The target is a serine/threonine protein kinase from Coriobacteriales, and the chain used here may be only one domain of it.

Target sequence: MDPFLSQVAVTAVTSAVSIAVGWAMGGIKGAAKERAQAKAESDRSREEARKEAAQDRETTHQILKTLLYCRLADMHRRYVVDGVPCTPADKQEAEEVFREYHDVLGGNGSGTALYKEIMAAHVA

The site is built almost entirely from helices. A greasy stripe runs through it, with L5, A9, V13, W23, I63, L64, L67 and L68 among its members. Charged residues border that stripe: the acids E52, D56, D74 and E100, and the bases R57, R71, R77 and R78. A partner therefore meets oil and charge side by side.

The binder is a minibinder of 70 residues that lays two helices, helix 1 and helix 2, against this surface.

Starting design: DRERRERKQRVLRAATDFVLEKAFEYRRAAEEAERSGDPEAAERRRRRARRRLIGALIVLLLVIAVLSHS

Here is the predicted structure of the unmutated complex.
Amino acid sequence: MDPFLSQVAVTAVTSAVSIAVGWAMGGIKGAAKERAQAKAESDRSREEARKEAAQDRETTHQILKTLLYCRLADMHRRYVVDGVPCTPADKQEAEEVFREYHDVLGGNGSGTALYKEIMAAHVA
Amino acid sequence: DRERRERKQRVLRAATDFVLEKAFEYRRAAEEAERSGDPEAAERRRRRARRRLIGALIVLLLVIAVLSHS
């Protein structure tokens, strides 16, 4: 196993998990508090719910982007570093992952470099 | 060796696929909650999907910890 790629994948996933756990604990706490106070502070609770929903979307966006980057890095390790033959179906999977990462989620150029190398890999 | 490495990869891929599935499910539930004509049901779906995503992330963290020790 390539220690460099494995370390990068673990670090990225660990960071995404840490962010998601912090977001989830804050969201759980906020949801419980909002339910307990809803009848007394409905307008304030409504505003807080809208802010929480926007935060949830941003957090989910970052989780997906990080995990898709990790998927690209794993595919890069397999097909580029380890030299496992890459089939046309494997290339299509990489394209679908990259499209979601880059075009939908706005992922940066590091994932683009990984994708380009995967697409240049030997076709079985 | 190669067989052990392949097994670790399969486990890690399965765990990340599970998290990806729950994250996409949560994103869809959040989008429907914004658009829904039934906001109570949409909000319940969003909270349920969030709990599932949290559970998946905890499982993934445990898998990473186990694989990092081997």
């Amino acid at each position: 196993m390539d220690p460099f790629l494995s370390q990068v994948a673990v670090t990225a996933v660990t960071s995404a998990v840490s962010i998601a756990v912090g977001w989830a604990m804050g969201g759980i706490k906020g949801a419980a508090k909002e339910r307990a106070q809803a009848k007394a502070e409905s307008d304030r609770s409504r505003e807080e719910a809208r802010k929480e929903a926007a935060q949830d979307r941003e957090t989910t966006h970052q989780i997906l982007k990080t995990l898709l980057y990790c998927r690209l890095a794993d595919m890069h390790r397999r097909y580029v570093v380890d030299g496992v033959p890459c089939t046309p179906a494997d290339k299509q999977e990489a394209e679908e992952v990259f499209r979601e990462y880059h075009d939908v989620l706005g992922g940066n150029g590091s994932g683009t470099a990984l994708y380009k190398e995967i697409m240049a890999a030997h076709v079985a | 060796d190669r067989e052990r490495r392949e097994r670790k990869q399969r486990v890690l891929r399965a765990a990340t696929d599970f998290v990806l599935e729950k994250a996409f499910e949560y994103r869809r539930a959040a989008e429907e909650a914004e658009r829904s004509g039934d906001p109570e049901a949409a909000e319940r779906r969003r909270r349920r999907a969030r709990r599932r995503l949290i559970g998946a992330l905890i499982v993934l963290l445990l898998v990473i910890a186990v694989l990092s020790h081997s």

Every structure and every outcome below is computed, not measured, so a real experiment could disagree. Each candidate is compared with the reference, meaning the best design so far, which at first is the starting design.

## Candidate 1: I54L

Problem: Position 54 of the binder lies in helix 2, facing the target. Should I expect I54L to boost binding?

Solution: No, no real change is predicted, and the starting design remains the reference. In the reference, the binder's I54 packs against the target's A24. L54 touches A24 as well, and also A20 and W23. Isoleucine and leucine are equally greasy and equal in size, which may be why the wider contact brings no predicted gain.

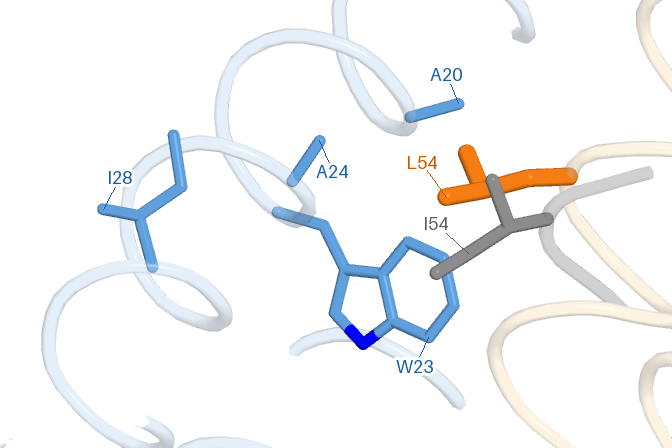
Close-up of I54L with the old side chain in gray, the new one in orange and target residues A20, W23, A24 and I28 in blue. The close-ups each come from a single predicted structure, whose polar contacts are dashed; the text follows the consensus of the predictions, so the two can differ.

## Candidate 2: A30I

Problem: Residue 30 sits toward the end of the binder's helix 1. Assess whether the A30I variant is likely to gain or lose affinity for the target.

Solution: Likely to gain affinity, and the predicted gain is large. The binder's A30 has no lasting contact with the target, whereas I30 packs against the target's D56 and R57. Elsewhere, the binder's L60 lets go of V13. A plausible reading is that the larger nonpolar side chain covers surface that alanine is too short to reach. A30I is carried forward into the reference.

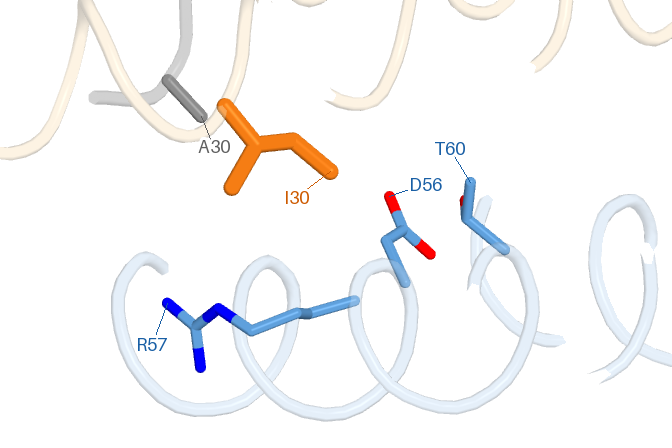
Close-up of A30I, with target residues D56, R57 and T60.

## Candidate 3: V19A

Problem: Position 19 is in the middle of helix 1, and this mutation trims its side chain. Suppose someone swapped in V19A. Would that be an upgrade for binding?

Solution: Yes, a plain upgrade is predicted. Yet the local contact reads the same before and after: V19 packs on the target's L67, and so does A19. The one difference is at the binder's L60, which packs on V13 again. The contacts explain little here, though a smaller side chain may simply sit more comfortably in this spot. V19A joins A30I in the reference.

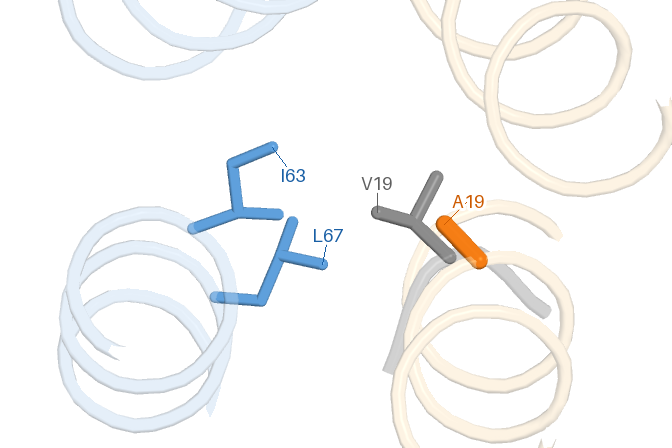
Close-up of V19A, with target residues I63 and L67.

## Candidate 4: Q9E

Problem: Position 9 is near the start of helix 1, and the mutation turns a neutral side chain into an acid. Does Q9E strengthen or weaken the complex with the target?

Solution: It does neither, by prediction, and the reference stands. The binder's Q9 hydrogen-bonds to the target's R77 and packs on it. E9 forms a salt bridge with R77 and also touches F4, but it comes close to the target's D82, another acid. The binder's R5 gains F4, while L61 lets go of V13 and I64 of A9. Perhaps the attraction to R77 is offset by the repulsion from D82.

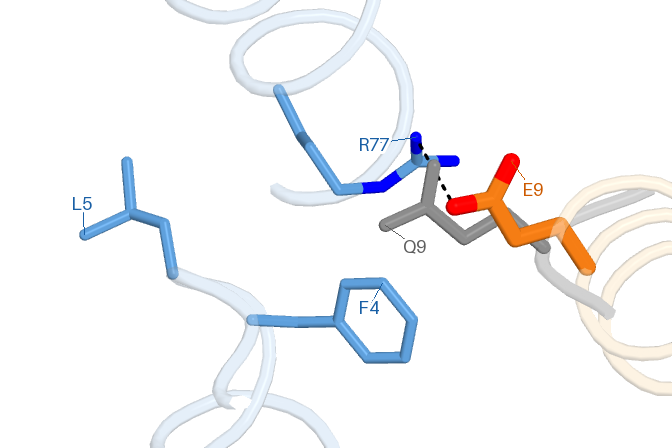
Close-up of Q9E, with target residues F4, L5 and R77.

## Candidate 5: I30Y

Problem: Return to position 30, now isoleucine, and try a larger aromatic side chain with a hydroxyl. Weaker or stronger: the binder with I30Y?

Solution: Weaker, according to the model, by a plain margin. The binder's I30 packs on the target's D56. Y30 gives that up, packs on A53 and R57 instead, and its side chain hydrogen-bonds to the backbone of A53. So a new hydrogen bond does not guarantee a better prediction. The bulkier, more polar tyrosine may suit this spot less well than a compact greasy side chain. I30 stays in the reference.

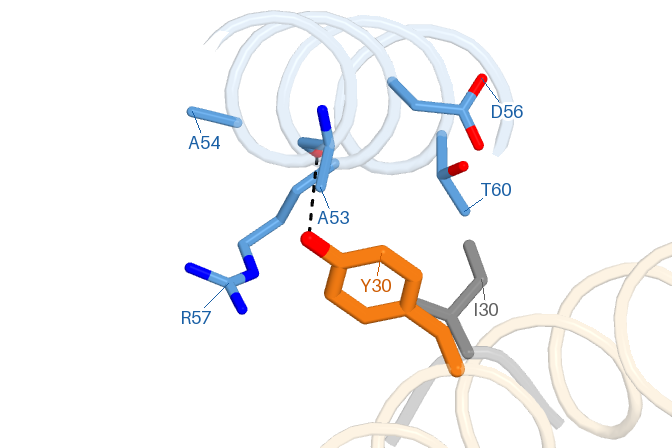
Close-up of I30Y, with target residues A53, A54, D56, R57 and T60.

## Candidate 6: R27E

Problem: Position 27, in helix 1, carries a positive charge, and this mutation makes it negative. Should I expect R27E to boost binding?

Solution: No, expect a decline, and a large one by prediction. The binder's R27 packs on the target's L64 and forms a salt bridge with E100. E27 hydrogen-bonds to H61 but leaves an acid facing the acid E100. Elsewhere, the binder's I54 picks up W23 and I64 loses A9. The likeliest reason is the reversed charge, which turns an attraction into a repulsion. The reference keeps R27.

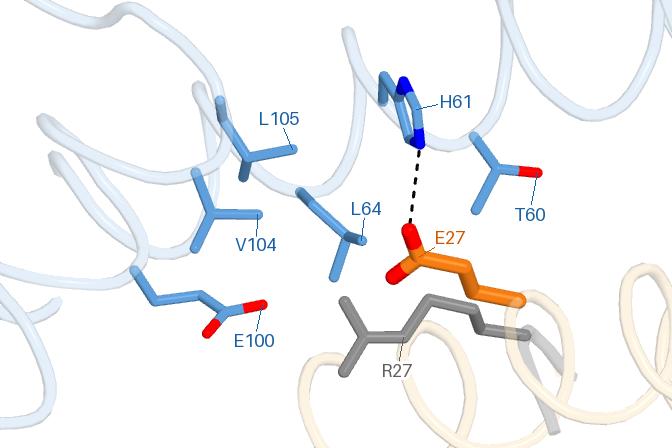
Close-up of R27E, with target residues T60, H61, L64, E100, V104 and L105.

## Candidate 7: A19I with A23R

Problem: Two helix 1 positions change together here, one to a larger greasy residue and one to a long charged one. Assess whether the A19I, A23R variant is likely to gain or lose affinity for the target.

Solution: Likely neither; the predicted affinity roughly holds, and the reference is unchanged. In the reference, the binder's A19 packs on the target's L67 and A23 on L64. In the variant, neither I19 nor R23 keeps a lasting contact, and the whole binder sits in a different pose. Because the pose moves, the contacts cannot explain why the prediction holds level, nor can either mutation be judged alone.

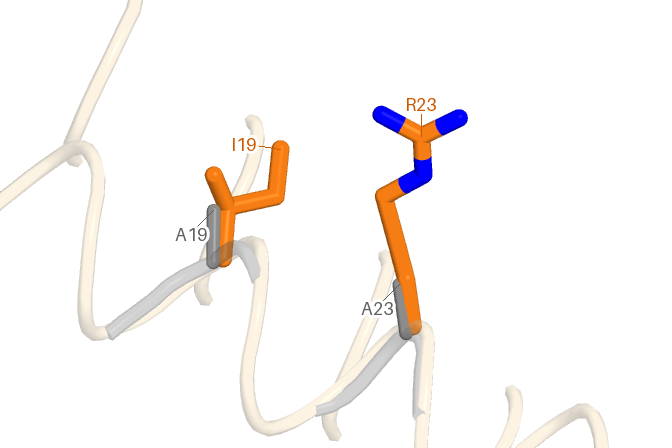
The old binder laid onto the new pose of the A19I, A23R variant, where no target residue is close enough to be drawn.

## Candidate 8: R13I with A19F

Problem: Another pair in helix 1: a basic residue becomes greasy, and the small residue at 19 becomes a large aromatic. Suppose someone swapped in R13I and A19F. Would that be an upgrade for binding?

Solution: No, a large downgrade is predicted. In the reference, the binder's R13 packs on the target's R71 while sitting near the like charges of R71 and R78, and A19 packs on L67. For the variant, the model does not settle on a trustworthy pose, so there are no new contacts to read. The cause stays open, and the loss cannot be divided between the two mutations. The reference keeps R13 and A19.

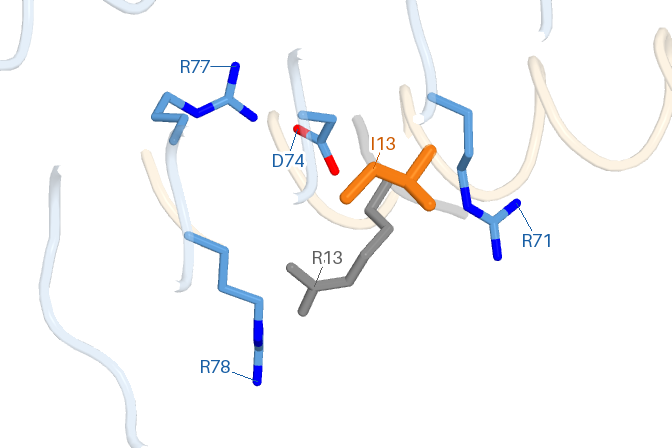
Close-up of R13I, with target residues R71, D74, R77 and R78.

## Candidate 9: Y26F with R50K

Problem: One mutation in each helix: Y26F removes a hydroxyl from helix 1, and R50K exchanges one base for another in helix 2. Does the pair strengthen or weaken the complex with the target?

Solution: It strengthens it, by a plain predicted margin. The binder's Y26 packs on the target's W23 and T60 and hydrogen-bonds to D56. F26 loses that hydrogen bond but packs on W23, D56 and T60. R50 packs on W23; K50 does too, and adds salt bridges with E52 and D56. The binder's L57 gains V17, while A19, L61 and I64 lose L67, V13 and A9. The new salt bridges may outweigh the lost hydrogen bond, but the mutations are not tested apart. Both enter the reference.

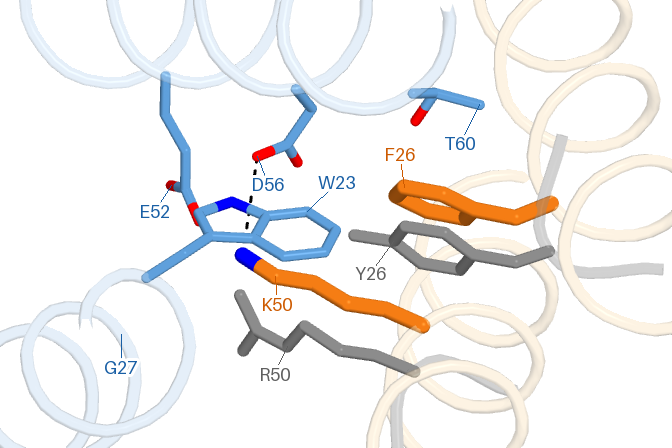
Close-up of Y26F and R50K, with target residues W23, G27, E52, D56 and T60.

## Candidate 10: D17T with K50V

Problem: This pair removes a charge from each helix, at 17 in helix 1 and at 50 in helix 2. Weaker or stronger: the binder with D17T and K50V?

Solution: Weaker, and by a large predicted margin. The binder's D17 holds a salt bridge with the target's R71, while T17 only grazes it. K50 pairs with E52 and D56; V50 keeps the packing on W23 but cannot pair with either acid. Small shifts elsewhere go both ways: A19 regains L67, R27 gains T60, F26 loses D56, and L57 trades I63 for L67. Loss of charge pairing is the likely theme, though the blame cannot be split. D17 and K50 remain.

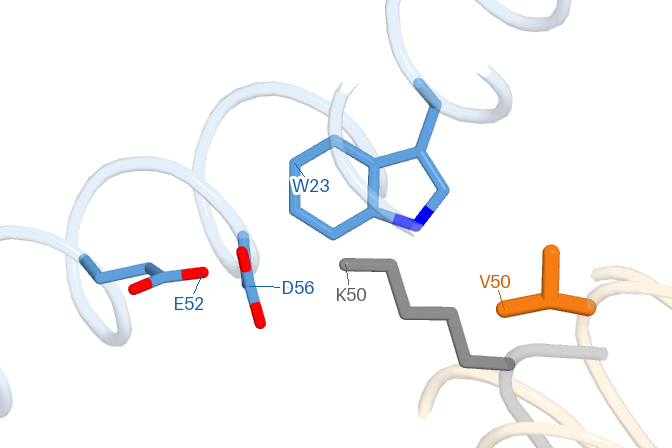
Close-up of K50V, with target residues W23, E52 and D56.

## Candidate 11: F24L

Problem: Position 24 is an aromatic residue in helix 1, and leucine is smaller. Should I expect F24L to boost binding?

Solution: No, expect a plain decline, on the model's account. The binder's F24 packs on the target's L64, L68 and E100, while L24 holds only L64. Elsewhere, A19 gains L67 and I30 gains R57, but L57 loses V17. The smaller side chain probably covers less of the greasy surface. The reference keeps F24.

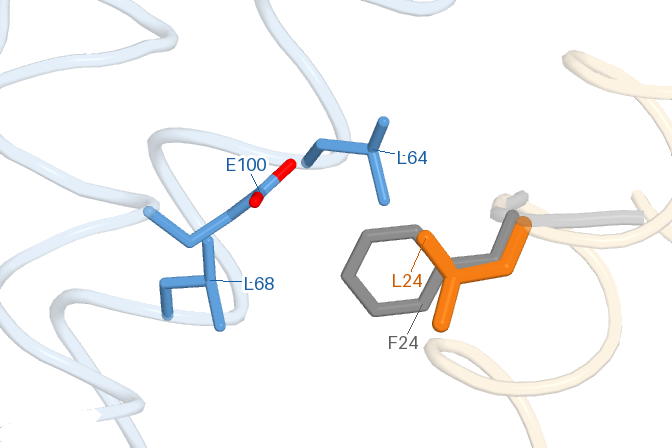
Close-up of F24L, with target residues L64, L68 and E100.

## Candidate 12: I54L

Problem: This mutation has been seen before, but the reference around it now carries V19A, Y26F, A30I and R50K. Assess whether the I54L variant is likely to gain or lose affinity for the target.

Solution: Likely neither; the predicted affinity about holds. The binder's I54 packs on the target's A24, and L54 packs on W23 instead. A19 also gains L67 and I30 gains R57. As before, one greasy residue replaces another of the same size, which fits the level prediction. I54 stays in the reference.

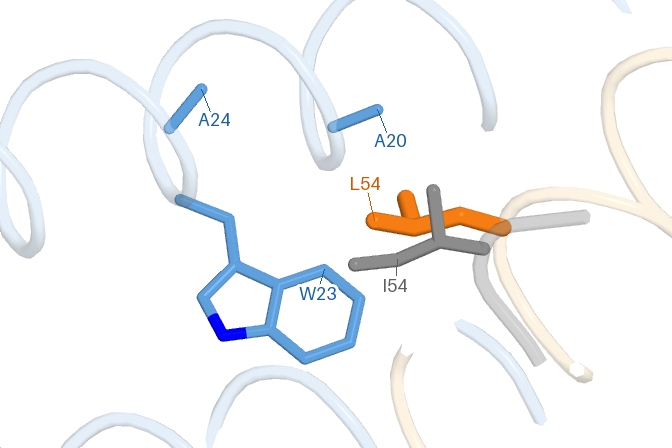
Close-up of I54L in the updated reference, with target residues A20, W23 and A24.

## Candidate 13: L57F

Problem: Position 57, in helix 2, lies over the greasy stripe, and the mutation offers it an aromatic ring. Suppose someone swapped in L57F. Would that be an upgrade for binding?

Solution: No, a plain downgrade is predicted. The binder's L57 packs on the target's V17 and I63; F57 keeps I63 but trades V17 for A16. Around it, A19 gains L67, I30 gains R57, and I54 moves from A24 to W23. Those gains do not rescue the prediction. The larger ring may be harder to accommodate here than leucine, so L57 stays.

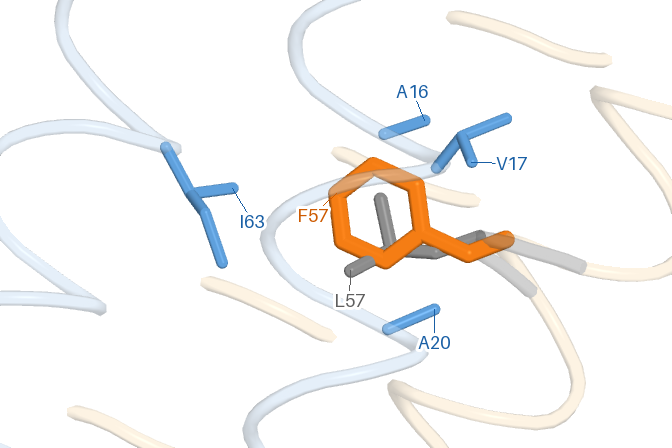
Close-up of L57F, with target residues A16, V17, A20 and I63.

## Candidate 14: Q9Y

Problem: Back to position 9, this time with a large aromatic side chain. Does Q9Y strengthen or weaken the complex with the target?

Solution: It does neither, as far as the model can tell. In the current reference, the binder's Q9 makes only slight contact with the target's D2 and R77, while Y9 packs on D74 and R78. Neighbors shift too: E6 forms a salt bridge with R78, R13 forms one with E93 and leaves its like-charged neighbor R78, and I30 gains R57. All this looks helpful, yet the prediction does not move, and the contacts do not say why. Q9 stays.

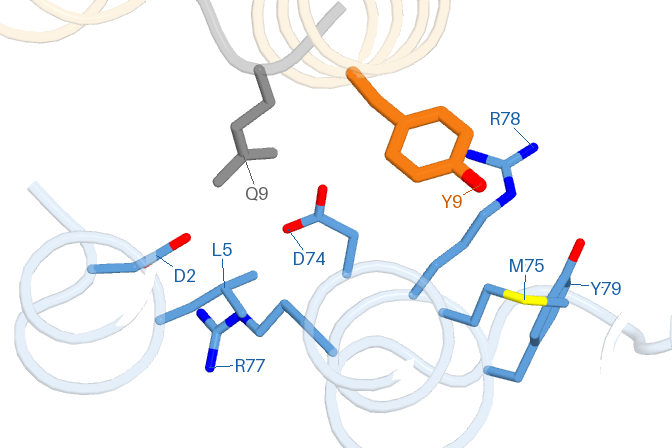
Close-up of Q9Y, with target residues D2, L5, D74, M75, R77, R78 and Y79.

## Candidate 15: D17E with L53V

Problem: In helix 1 one acid replaces another, and in helix 2 a greasy residue gets smaller. Weaker or stronger: the binder with D17E and L53V?

Solution: Neither, by prediction. The binder's D17 forms a salt bridge with the target's R71. E17 keeps it and packs on R71, though it also nears the acid E93. L53 only brushes W23 and I63, and V53 holds nothing lasting. The level result fits a pair that preserves the negative charge facing R71 and gives up little at 53. The reference is unchanged.

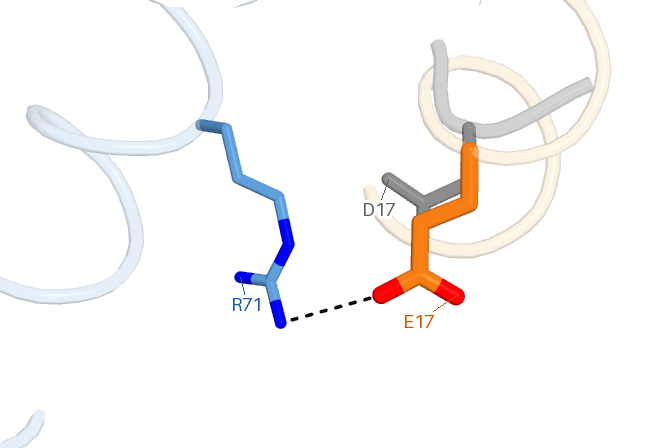
Close-up of D17E, with target residue R71.

## Candidate 16: R27M with E34D

Problem: Both changes are in helix 1. Arginine 27 becomes a long, uncharged methionine, and the acid at 34 becomes a shorter acid. Should I expect R27M and E34D to boost binding?

Solution: No, expect a large decline, if the model is right. The binder's R27 packs on the target's L64 and forms a salt bridge with E100. M27 packs on R57, T60 and H61 instead, losing both. D34 keeps the salt bridge that E34 makes with R57, and L57 loses V17. An uncharged side chain cannot pair with E100, which may be the main cost, although the two mutations are not separated. R27 and E34 stay.

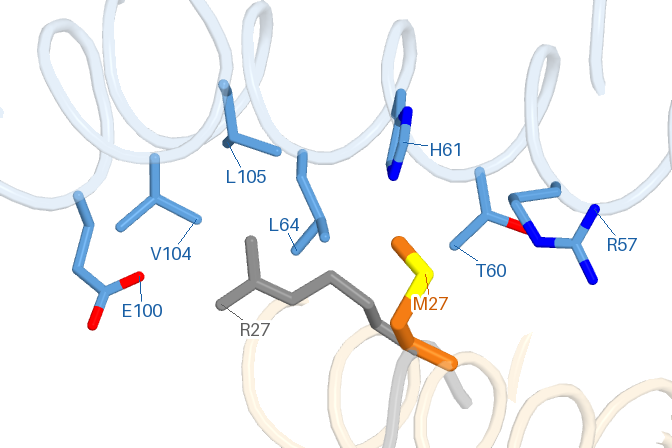
Close-up of R27M, with target residues R57, T60, H61, L64, E100, V104 and L105.

## Candidate 17: R46Y

Problem: Position 46 is near the start of helix 2, and the mutation trades a positive charge for a polar aromatic. Assess whether the R46Y variant is likely to gain or lose affinity for the target.

Solution: Likely to gain affinity, by a plain predicted margin. The binder's R46 forms salt bridges with the target's E52 and D56. Y46 hydrogen-bonds to D56, while the neighboring R47 forms a salt bridge with E52. I30 also gains R57, and L57 loses V17. Perhaps little is lost because both acids still have partners. R46Y is carried forward into the reference.

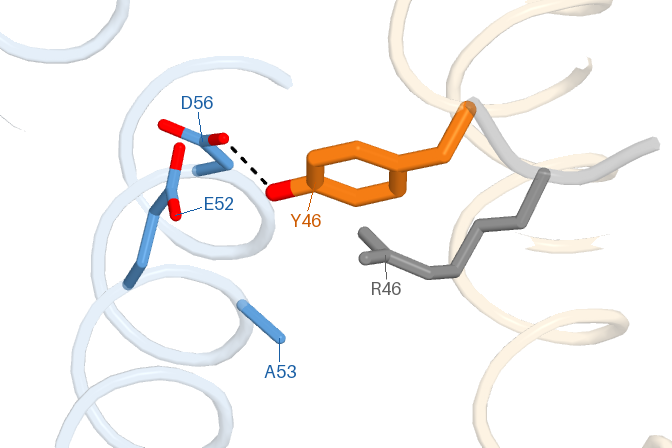
Close-up of R46Y, with target residues E52, A53 and D56.

## Candidate 18: T16I

Problem: Position 16, in helix 1, holds a small polar residue, and isoleucine is larger and greasy. Suppose someone swapped in T16I. Would that be an upgrade for binding?

Solution: No, the model calls it more of a wash. The binder's T16 lightly touches the target's L67 and C70, while I16 packs on R71. A greasy side chain has no charge to offer that arginine, which may be why the new contact earns nothing. T16 stays.

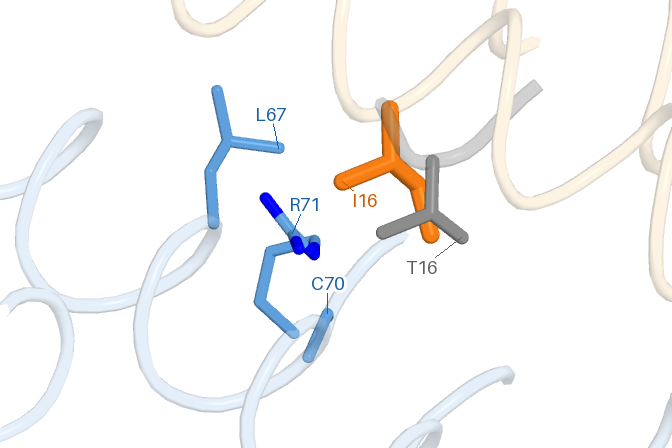
Close-up of T16I, with target residues L67, C70 and R71.

## The overall best

The best design is the reference as it stands after R46Y. It differs from the starting design by V19A, Y26F, A30I, R46Y and R50K, and its predicted improvement over that start is large.

Final design: DRERRERKQRVLRAATDFALEKAFEFRRAIEEAERSGDPEAAERRYRRAKRRLIGALIVLLLVIAVLSHS

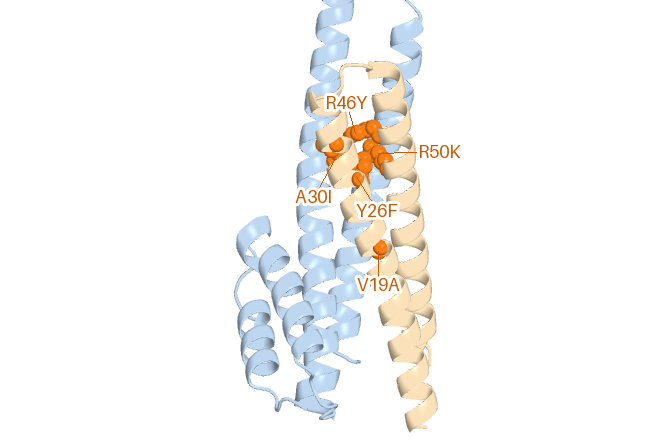
The whole final complex, with the target in pale blue, the binder in pale orange and the side chains that differ from the start as orange spheres.

## What this target wants from a binder

The predictions favor a binder that lays greasy side chains along the stripe and sets opposite charges at its edges.

In helix 1, position 27 stands out. Arginine reaches both L64 and E100, and both replacements are predicted to cost a great deal, though methionine is tried only alongside E34D. Avoid an acid there above all. Position 24 favors phenylalanine over leucine, and position 30 favors isoleucine over both alanine and tyrosine. Position 19 favors alanine over valine; larger residues there are tried only in pairs, so their own effect is unknown. Position 17 seems to want an acid facing R71, again judged only from pairs.

In helix 2, position 57 favors leucine over phenylalanine. Position 46 favors tyrosine over arginine, with R47 nearby to meet E52. Lysine at 50 can pair with E52 and D56, and losing that charge looks risky, but its benefit is never separated from that of F26.

Other positions look forgiving. Position 54 accepts isoleucine or leucine, position 9 accepts glutamine, glutamate or tyrosine, and position 16 accepts threonine or isoleucine, all with little predicted change. The broader lesson is to match charge and size to the surface, and not to assume that an extra contact means a better binder.